# A nanobody against an aromatic patch on a WYL domain protein

How does a binder grip a surface made largely of aromatic rings? Rings offer broad, oily faces to pack against, but any polar groups buried among them need hydrogen-bond partners. That is the problem posed by this site on a WYL domain-containing protein from Enterobacterales.

Target: MLGSPSKRLEDLSLVQRDRLAYIDFRLYFFGEIGRPDLIERFGVAPAGATRDLALYREIVPHNITFDGSNKIYRIGQAFSPLF

Starting nanobody (VHH): QVQLQESGGGLVAAGGSLRLSCAASGNISSIRVMGWYRQAPGKERELVASINKYGIPRYADSVKGRFTISRDNAKNTVYLAMASLKPEDTAVYYCAAFVKPPGVYLKLSTSYVDYWGQGTQVTVSS

Predicted complex (target, then binder):
Amino acid sequence: MLGSPSKRLEDLSLVQRDRLAYIDFRLYFFGEIGRPDLIERFGVAPAGATRDLALYREIVPHNITFDGSNKIYRIGQAFSPLF
Amino acid sequence: QVQLQESGGGLVAAGGSLRLSCAASGNISSIRVMGWYRQAPGKERELVASINKYGIPRYADSVKGRFTISRDNAKNTVYLAMASLKPEDTAVYYCAAFVKPPGVYLKLSTSYVDYWGQGTQVTVSS
């Protein structure tokens, strides 16, 4: 049984939600996102960007997949906008 | 340049259905998101539905479950199937295309639309 993604968001800070919203939008609009996009947008450390992407994937695992060959995250085939 | 041509508007009784079409021509390979906006008299133009280049839709809350956006890539055409129409759905409906990233706020607001259609009137009678 899938939990409610919206309820998962209630436990996050506004800053965390903003970073996840950015991931969600870039996947929708561009079809991809990398750690550099988060670093450039929010000034987070590379490890912080990795944690943001991992958290996004934990909440909505079908929205995102990792392309190891190109080291970039891509829109999942079952994408459903979280925000 | 991108050109957008809407069709399918008209008068329909409440509870009825209509399908709007938007045919895109010109430099269409650059389009990342297409959508439908509407403007009722005295109101601001608002997003109704959008669809990205992968066919993934988004909807305004007021139309979820009643409207379906879809695309036919072979015809470069986006459709808005509208069911269970209400008088509140009465508006001019505009096709829109986004090419550029939508600014700092990352929203599909009207100020970031790169190309607009002419609009098509939908009137829902009680």

Every structure and outcome here is a computed prediction, and none is a laboratory measurement. Numbering runs sequentially along each chain rather than following an antibody scheme. Each variant is made from, and compared with, the baseline, meaning the best design so far. Mutations are always in the binder.

## CDR3 and CDR2 at the aromatic helix

Q: Binder F98 rests on target F29, and binder L106 on target Y22 and F25. Does F98I with L106T affect predicted binding?

A: It seems to: binding weakens greatly, and the model finds no reliable pose. Both mutations shrink a hydrophobic side chain, which probably costs packing, but their effects cannot be separated.

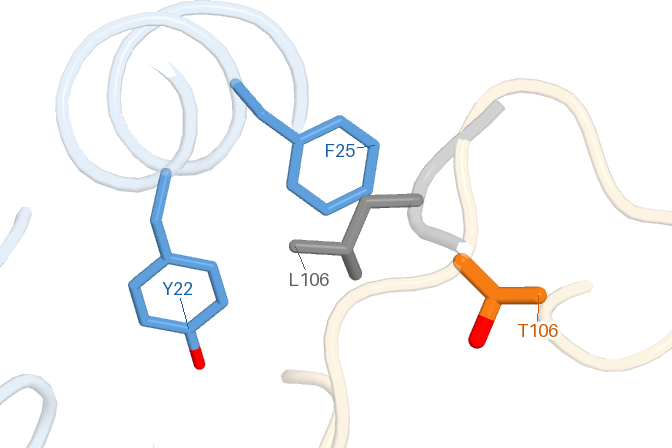
L106T beside target Y22 and F25, with the old side chain gray, the new one orange and target residues blue. Dashes in these pictures mark polar contacts in a single prediction; the discussion ignores those that don't recur across predictions.

Q: Binder S50 hydrogen-bonds to target Y28, which binder I51 only grazes. After S50T and I51V, is the binder predicted to attach better?

A: No, far less well, with no dependable placement. Threonine keeps a hydroxyl, but its added methyl may disturb the bond, or valine may support CDR2 differently.

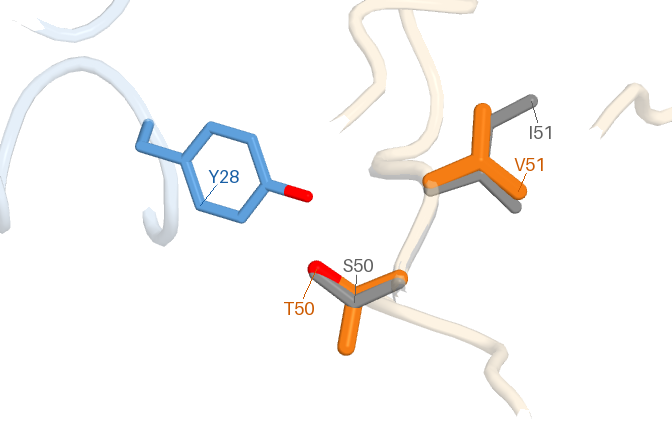
S50T and I51V near target Y28, overlaid on the baseline pose.

Q: Binder P102 lies against target F25 and F29. True or false: P102L would outperform the baseline in predicted binding.

A: False, it would underperform badly, and its pose is uncertain. Leucine is hydrophobic too, so proline's compact shape or backbone restraint probably matters.

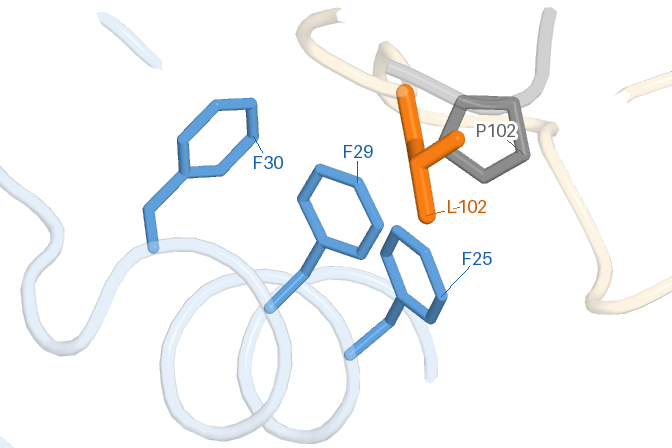
P102L with target F25, F29 and F30, overlaid on the baseline pose.

Q: Binder N52 packs against target Y28 and hydrogen-bonds to its backbone. Predicted gain, loss or no change from N52L?

A: A large loss, with no trustworthy complex. Leucine is similar in size but cannot hydrogen-bond, likely leaving the target's backbone without a partner.

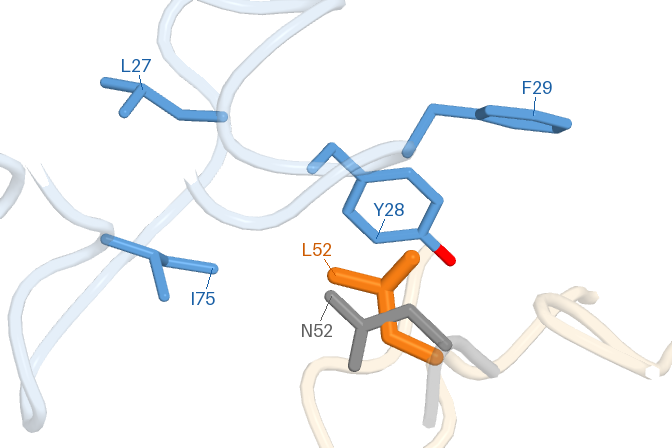
N52L among target L27, Y28, F29 and I75, overlaid on the baseline pose.

Q: Near N52, binder I56 touches target Y28, F79 and P81, and its backbone hydrogen-bonds to Y28. Does N52Y with I56V alter predicted binding?

A: Apparently so: it weakens sharply, and no clear pose emerges. Losing the asparagine amide could be enough, though the shorter valine may also give up packing.

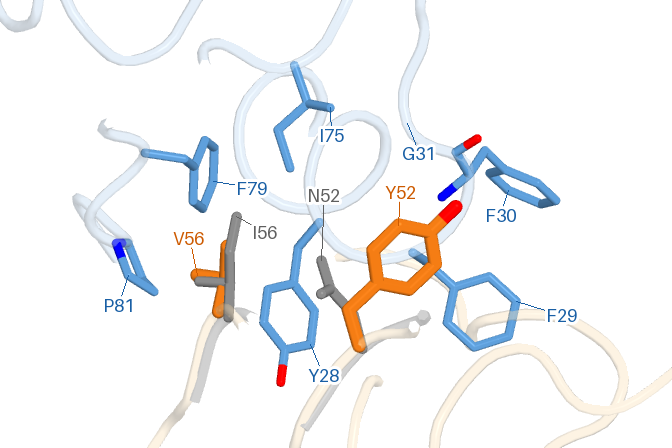
N52Y and I56V near target Y28, F79 and P81, overlaid on the baseline pose.

Q: P102Y puts a tyrosine where proline meets target F25 and F29. Is the binder expected to attach better?

A: No, much less well, and the model cannot place it with confidence. As with leucine, a bulkier residue with a freer backbone seems a poor substitute for proline.

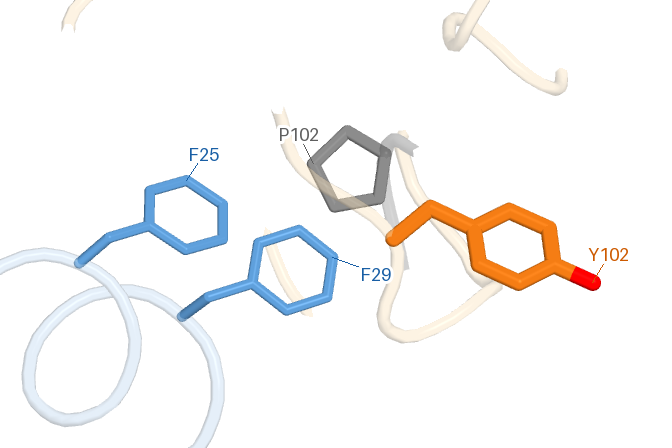
P102Y against target F25 and F29, overlaid on the baseline pose.

Q: Binder I51 makes only glancing contact with target Y28. True or false: I51P would beat the baseline in predicted binding.

A: False, it would fall far short, with no settled pose. So faint a contact does not explain this; proline may distort the strand that carries S50 and N52.

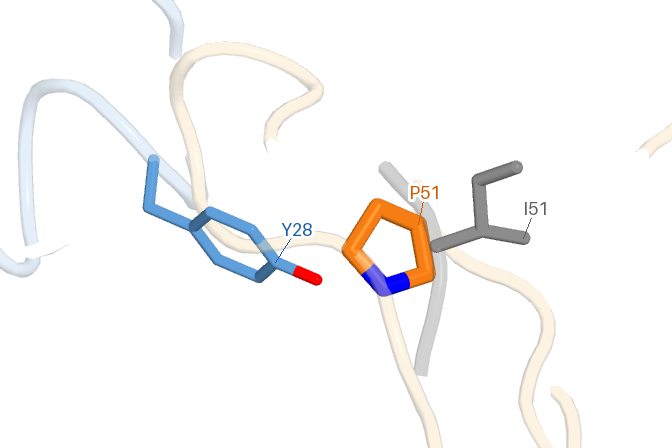
I51P near target Y28, overlaid on the baseline pose.

Q: Binder N52 bonds to the backbone of target Y28, and binder P101 sits on target F30. Predicted gain, loss or no change from N52Y with P101N?

A: A heavy loss, leaving the pose unresolved. The amide at 52 is gone again, so this says little about P101N alone.

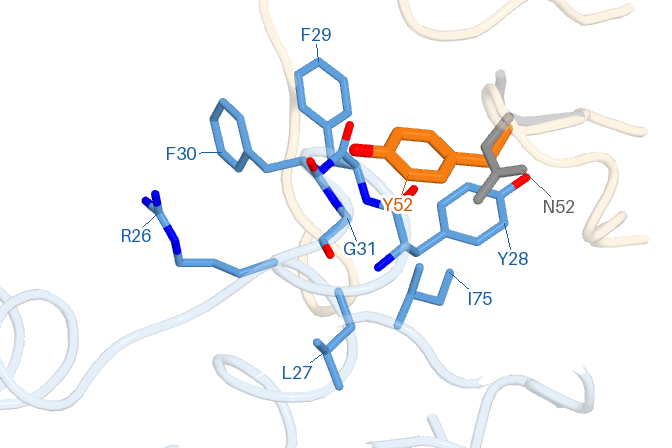
N52Y near target Y28, F29 and F30, overlaid on the baseline pose.

## The flank of CDR2 and the CDR3 loop

Q: Binder R58 packs against target Y28 and P81 and hydrogen-bonds to the backbone of target F83. Binder K100 just brushes target F29. Does R58L with K100R affect predicted binding?

A: It seems to: binding improves, and this variant becomes the baseline. L58 keeps the packing without the hydrogen bond, while R100 has no consistent target contact. Binder Y54 now packs against target F30 and bonds to its backbone, binder P101 reaches target F25, and binder L106 leaves target Y22. Leucine plausibly suits its nonpolar neighbors, but neither mutation is tested alone.

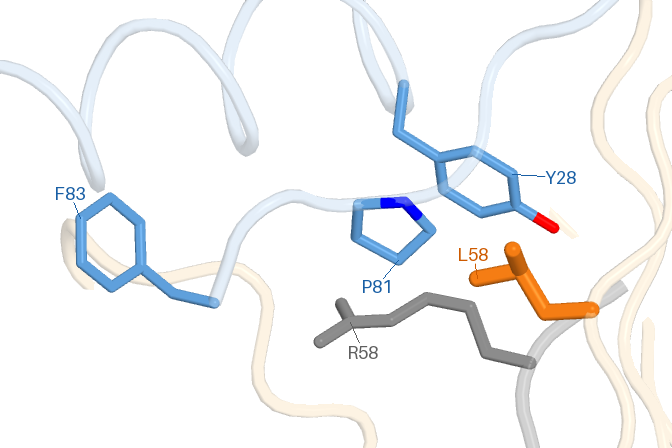
R58L with target Y28, P81 and F83.

Q: Binder S50 hydrogen-bonds to target Y28, and binder G103 skims target F25. Do S50R and G103S make the binder attach better in the model?

A: No, far less well, and no credible pose is found. Arginine may be too large for serine's place, though losing glycine could also strain CDR3.

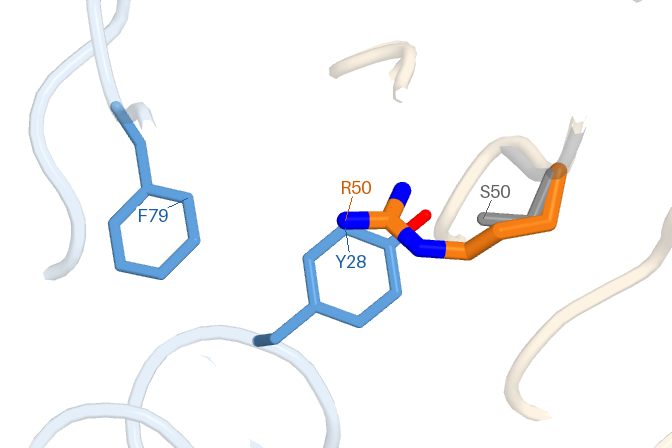
S50R near target Y28 and F79, overlaid on the baseline pose.

Q: G103V changes only that glycine at the edge of target F25. True or false: it would outperform the baseline in predicted binding.

A: False, it would underperform. V103 merely grazes target R41. Binder P101 gains target F29, but binder V104 loses target Y22 and R41, and binder L106 loses F29. A branched side chain probably bends the loop away from the shape glycine allows.

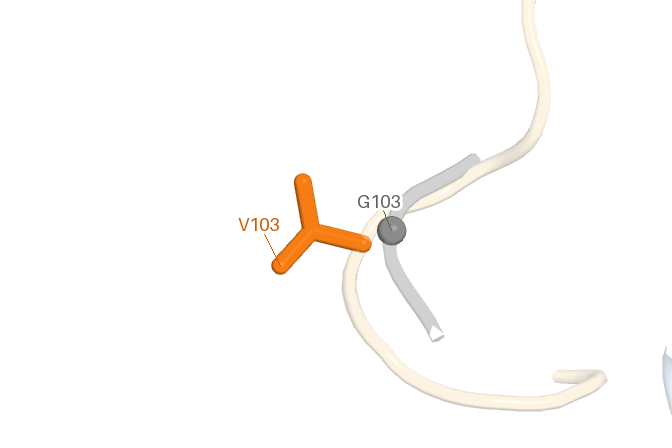
G103V, with no target residue close enough to be drawn.

Q: Binder L58 contacts target Y28 and P81, and binder P101 contacts target F25 and F30. Predicted gain, loss or no change from L58K with P101G?

A: A large loss, with no firm placement. Glycine removes a packing ring and loosens the loop, while lysine brings charge to a nonpolar spot. Either could contribute, although this position previously accommodated arginine.

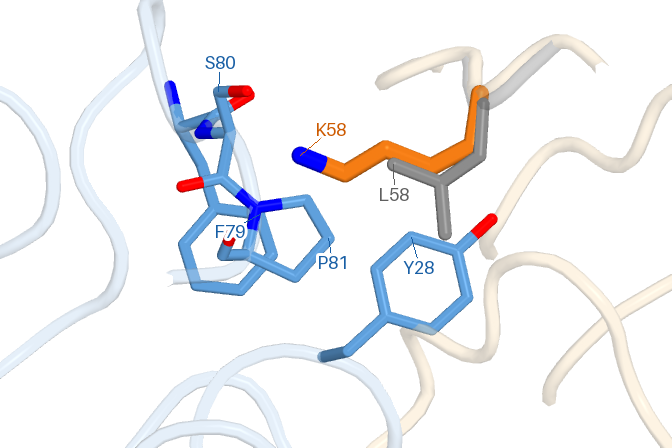
L58K near target Y28, F79 and P81, overlaid on the baseline pose.

Q: Binder V104 packs against target Y22 and R41. Does V104P affect predicted binding?

A: It seems to: binding improves, and V104P joins R58L and K100R in the baseline. P104 keeps R41 but lets go of Y22, so added contact does not explain the gain. Proline may hold the loop in a shape that fits the target.

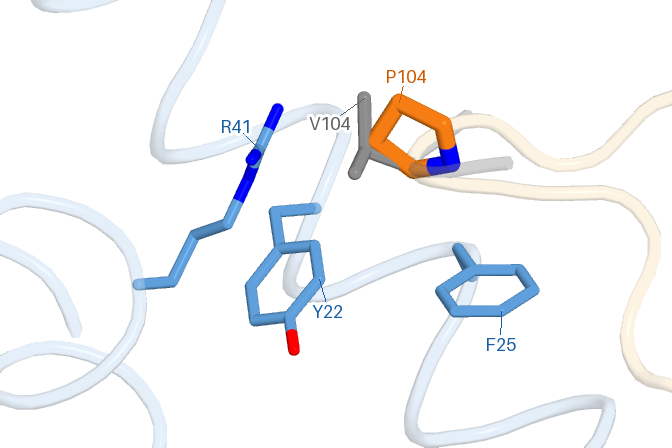
V104P with target Y22, F25 and R41.

## CDR2 around target Y28

Q: L58E replaces the leucine lying on target Y28 and P81. Is the binder predicted to attach better?

A: No, much less well. E58 still touches both, and binder P101 gains target F29, but binder P104, L106 and L108 lose target R41, F79 and F29, respectively. A carboxylate is probably costly to bury here, whereas arginine's longer chain could pack and still reach a polar partner.

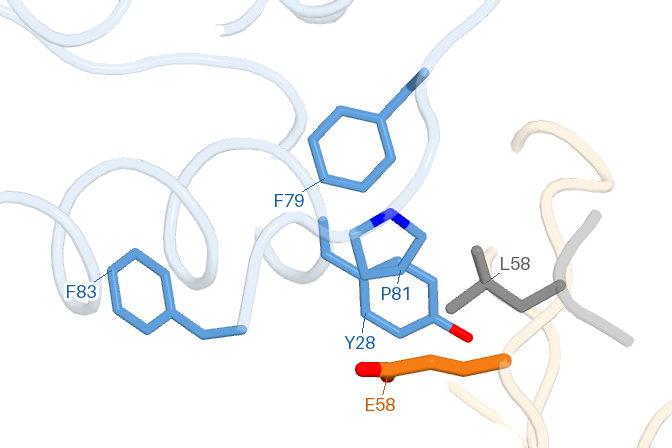
L58E with target Y28, F79, P81 and F83.

Q: Binder N52 still packs against target Y28 and bonds to its backbone. True or false: N52F would outperform the baseline in predicted binding.

A: False, it would do far worse, with no convincing pose. A phenyl ring likely cannot make up for the missing hydrogen bond.

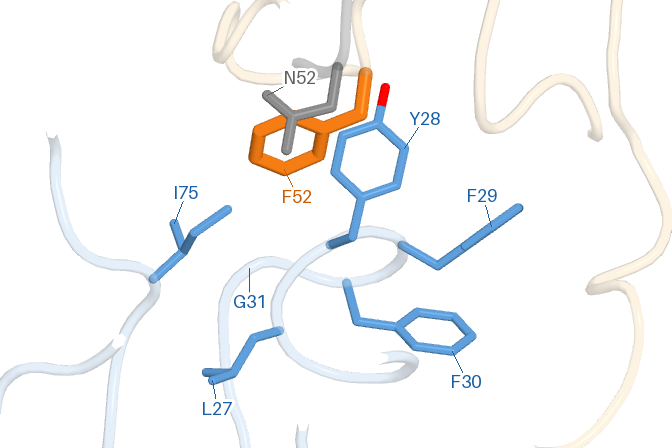
N52F among target Y28, F29, F30 and I75.

Q: N52W places an indole at that same contact with target Y28. Predicted gain, loss or no change?

A: A large loss, and the binder's position is again uncertain. Tryptophan has an NH donor, but its bulk probably prevents it from bonding as asparagine does.

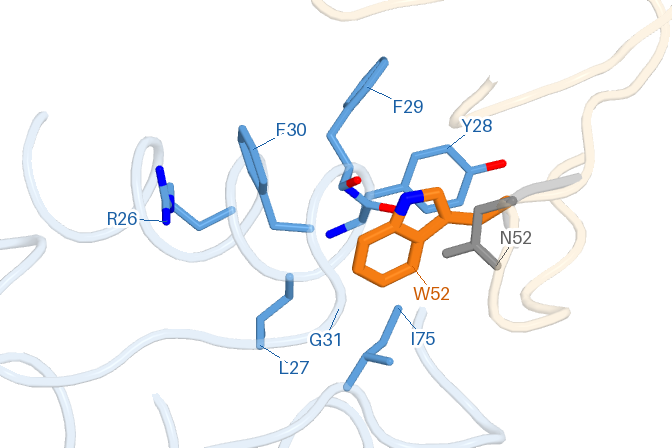
N52W among target Y28, F29, F30 and I75, overlaid on the baseline pose.

## The whole interface

The best design carries R58L, K100R and V104P. It has a confidently modelled interface and is predicted to bind far better than the starting nanobody.

Final design: QVQLQESGGGLVAAGGSLRLSCAASGNISSIRVMGWYRQAPGKERELVASINKYGIPLYADSVKGRFTISRDNAKNTVYLAMASLKPEDTAVYYCAAFVRPPGPYLKLSTSYVDYWGQGTQVTVSS

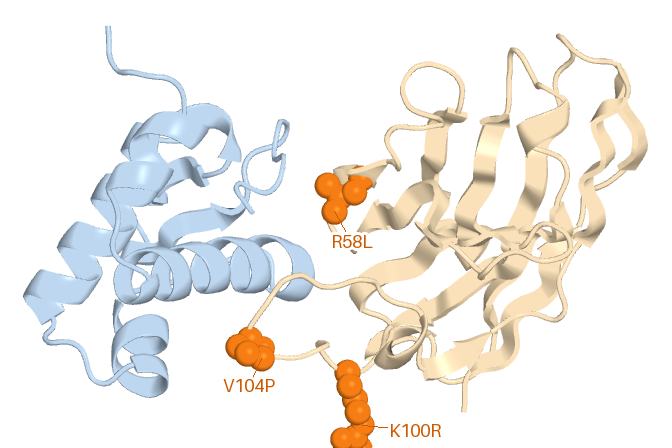
The final complex, with the target pale blue, the binder pale orange and the side chains that differ from the start as orange spheres.

The predictions favor a binder that covers target F25, Y28, F29 and F30 with hydrophobic side chains, notably F98, P101, P102 and L106, while placing small polar ones, S50 and N52, where they can hydrogen-bond to Y28. Binder Y54 and I56 extend the contact toward target I75 and F79, and binder Y105 bonds to target D18, though of these only I56 is varied, and never alone.

They also favor leucine at binder position 58, seen together with R100, and a CDR3 shaped by proline at 102 and 104 with glycine between. The changes to avoid are hydrophobic or aromatic replacements for N52, larger residues at 102, valine at 103, proline at 51 and glutamate at 58.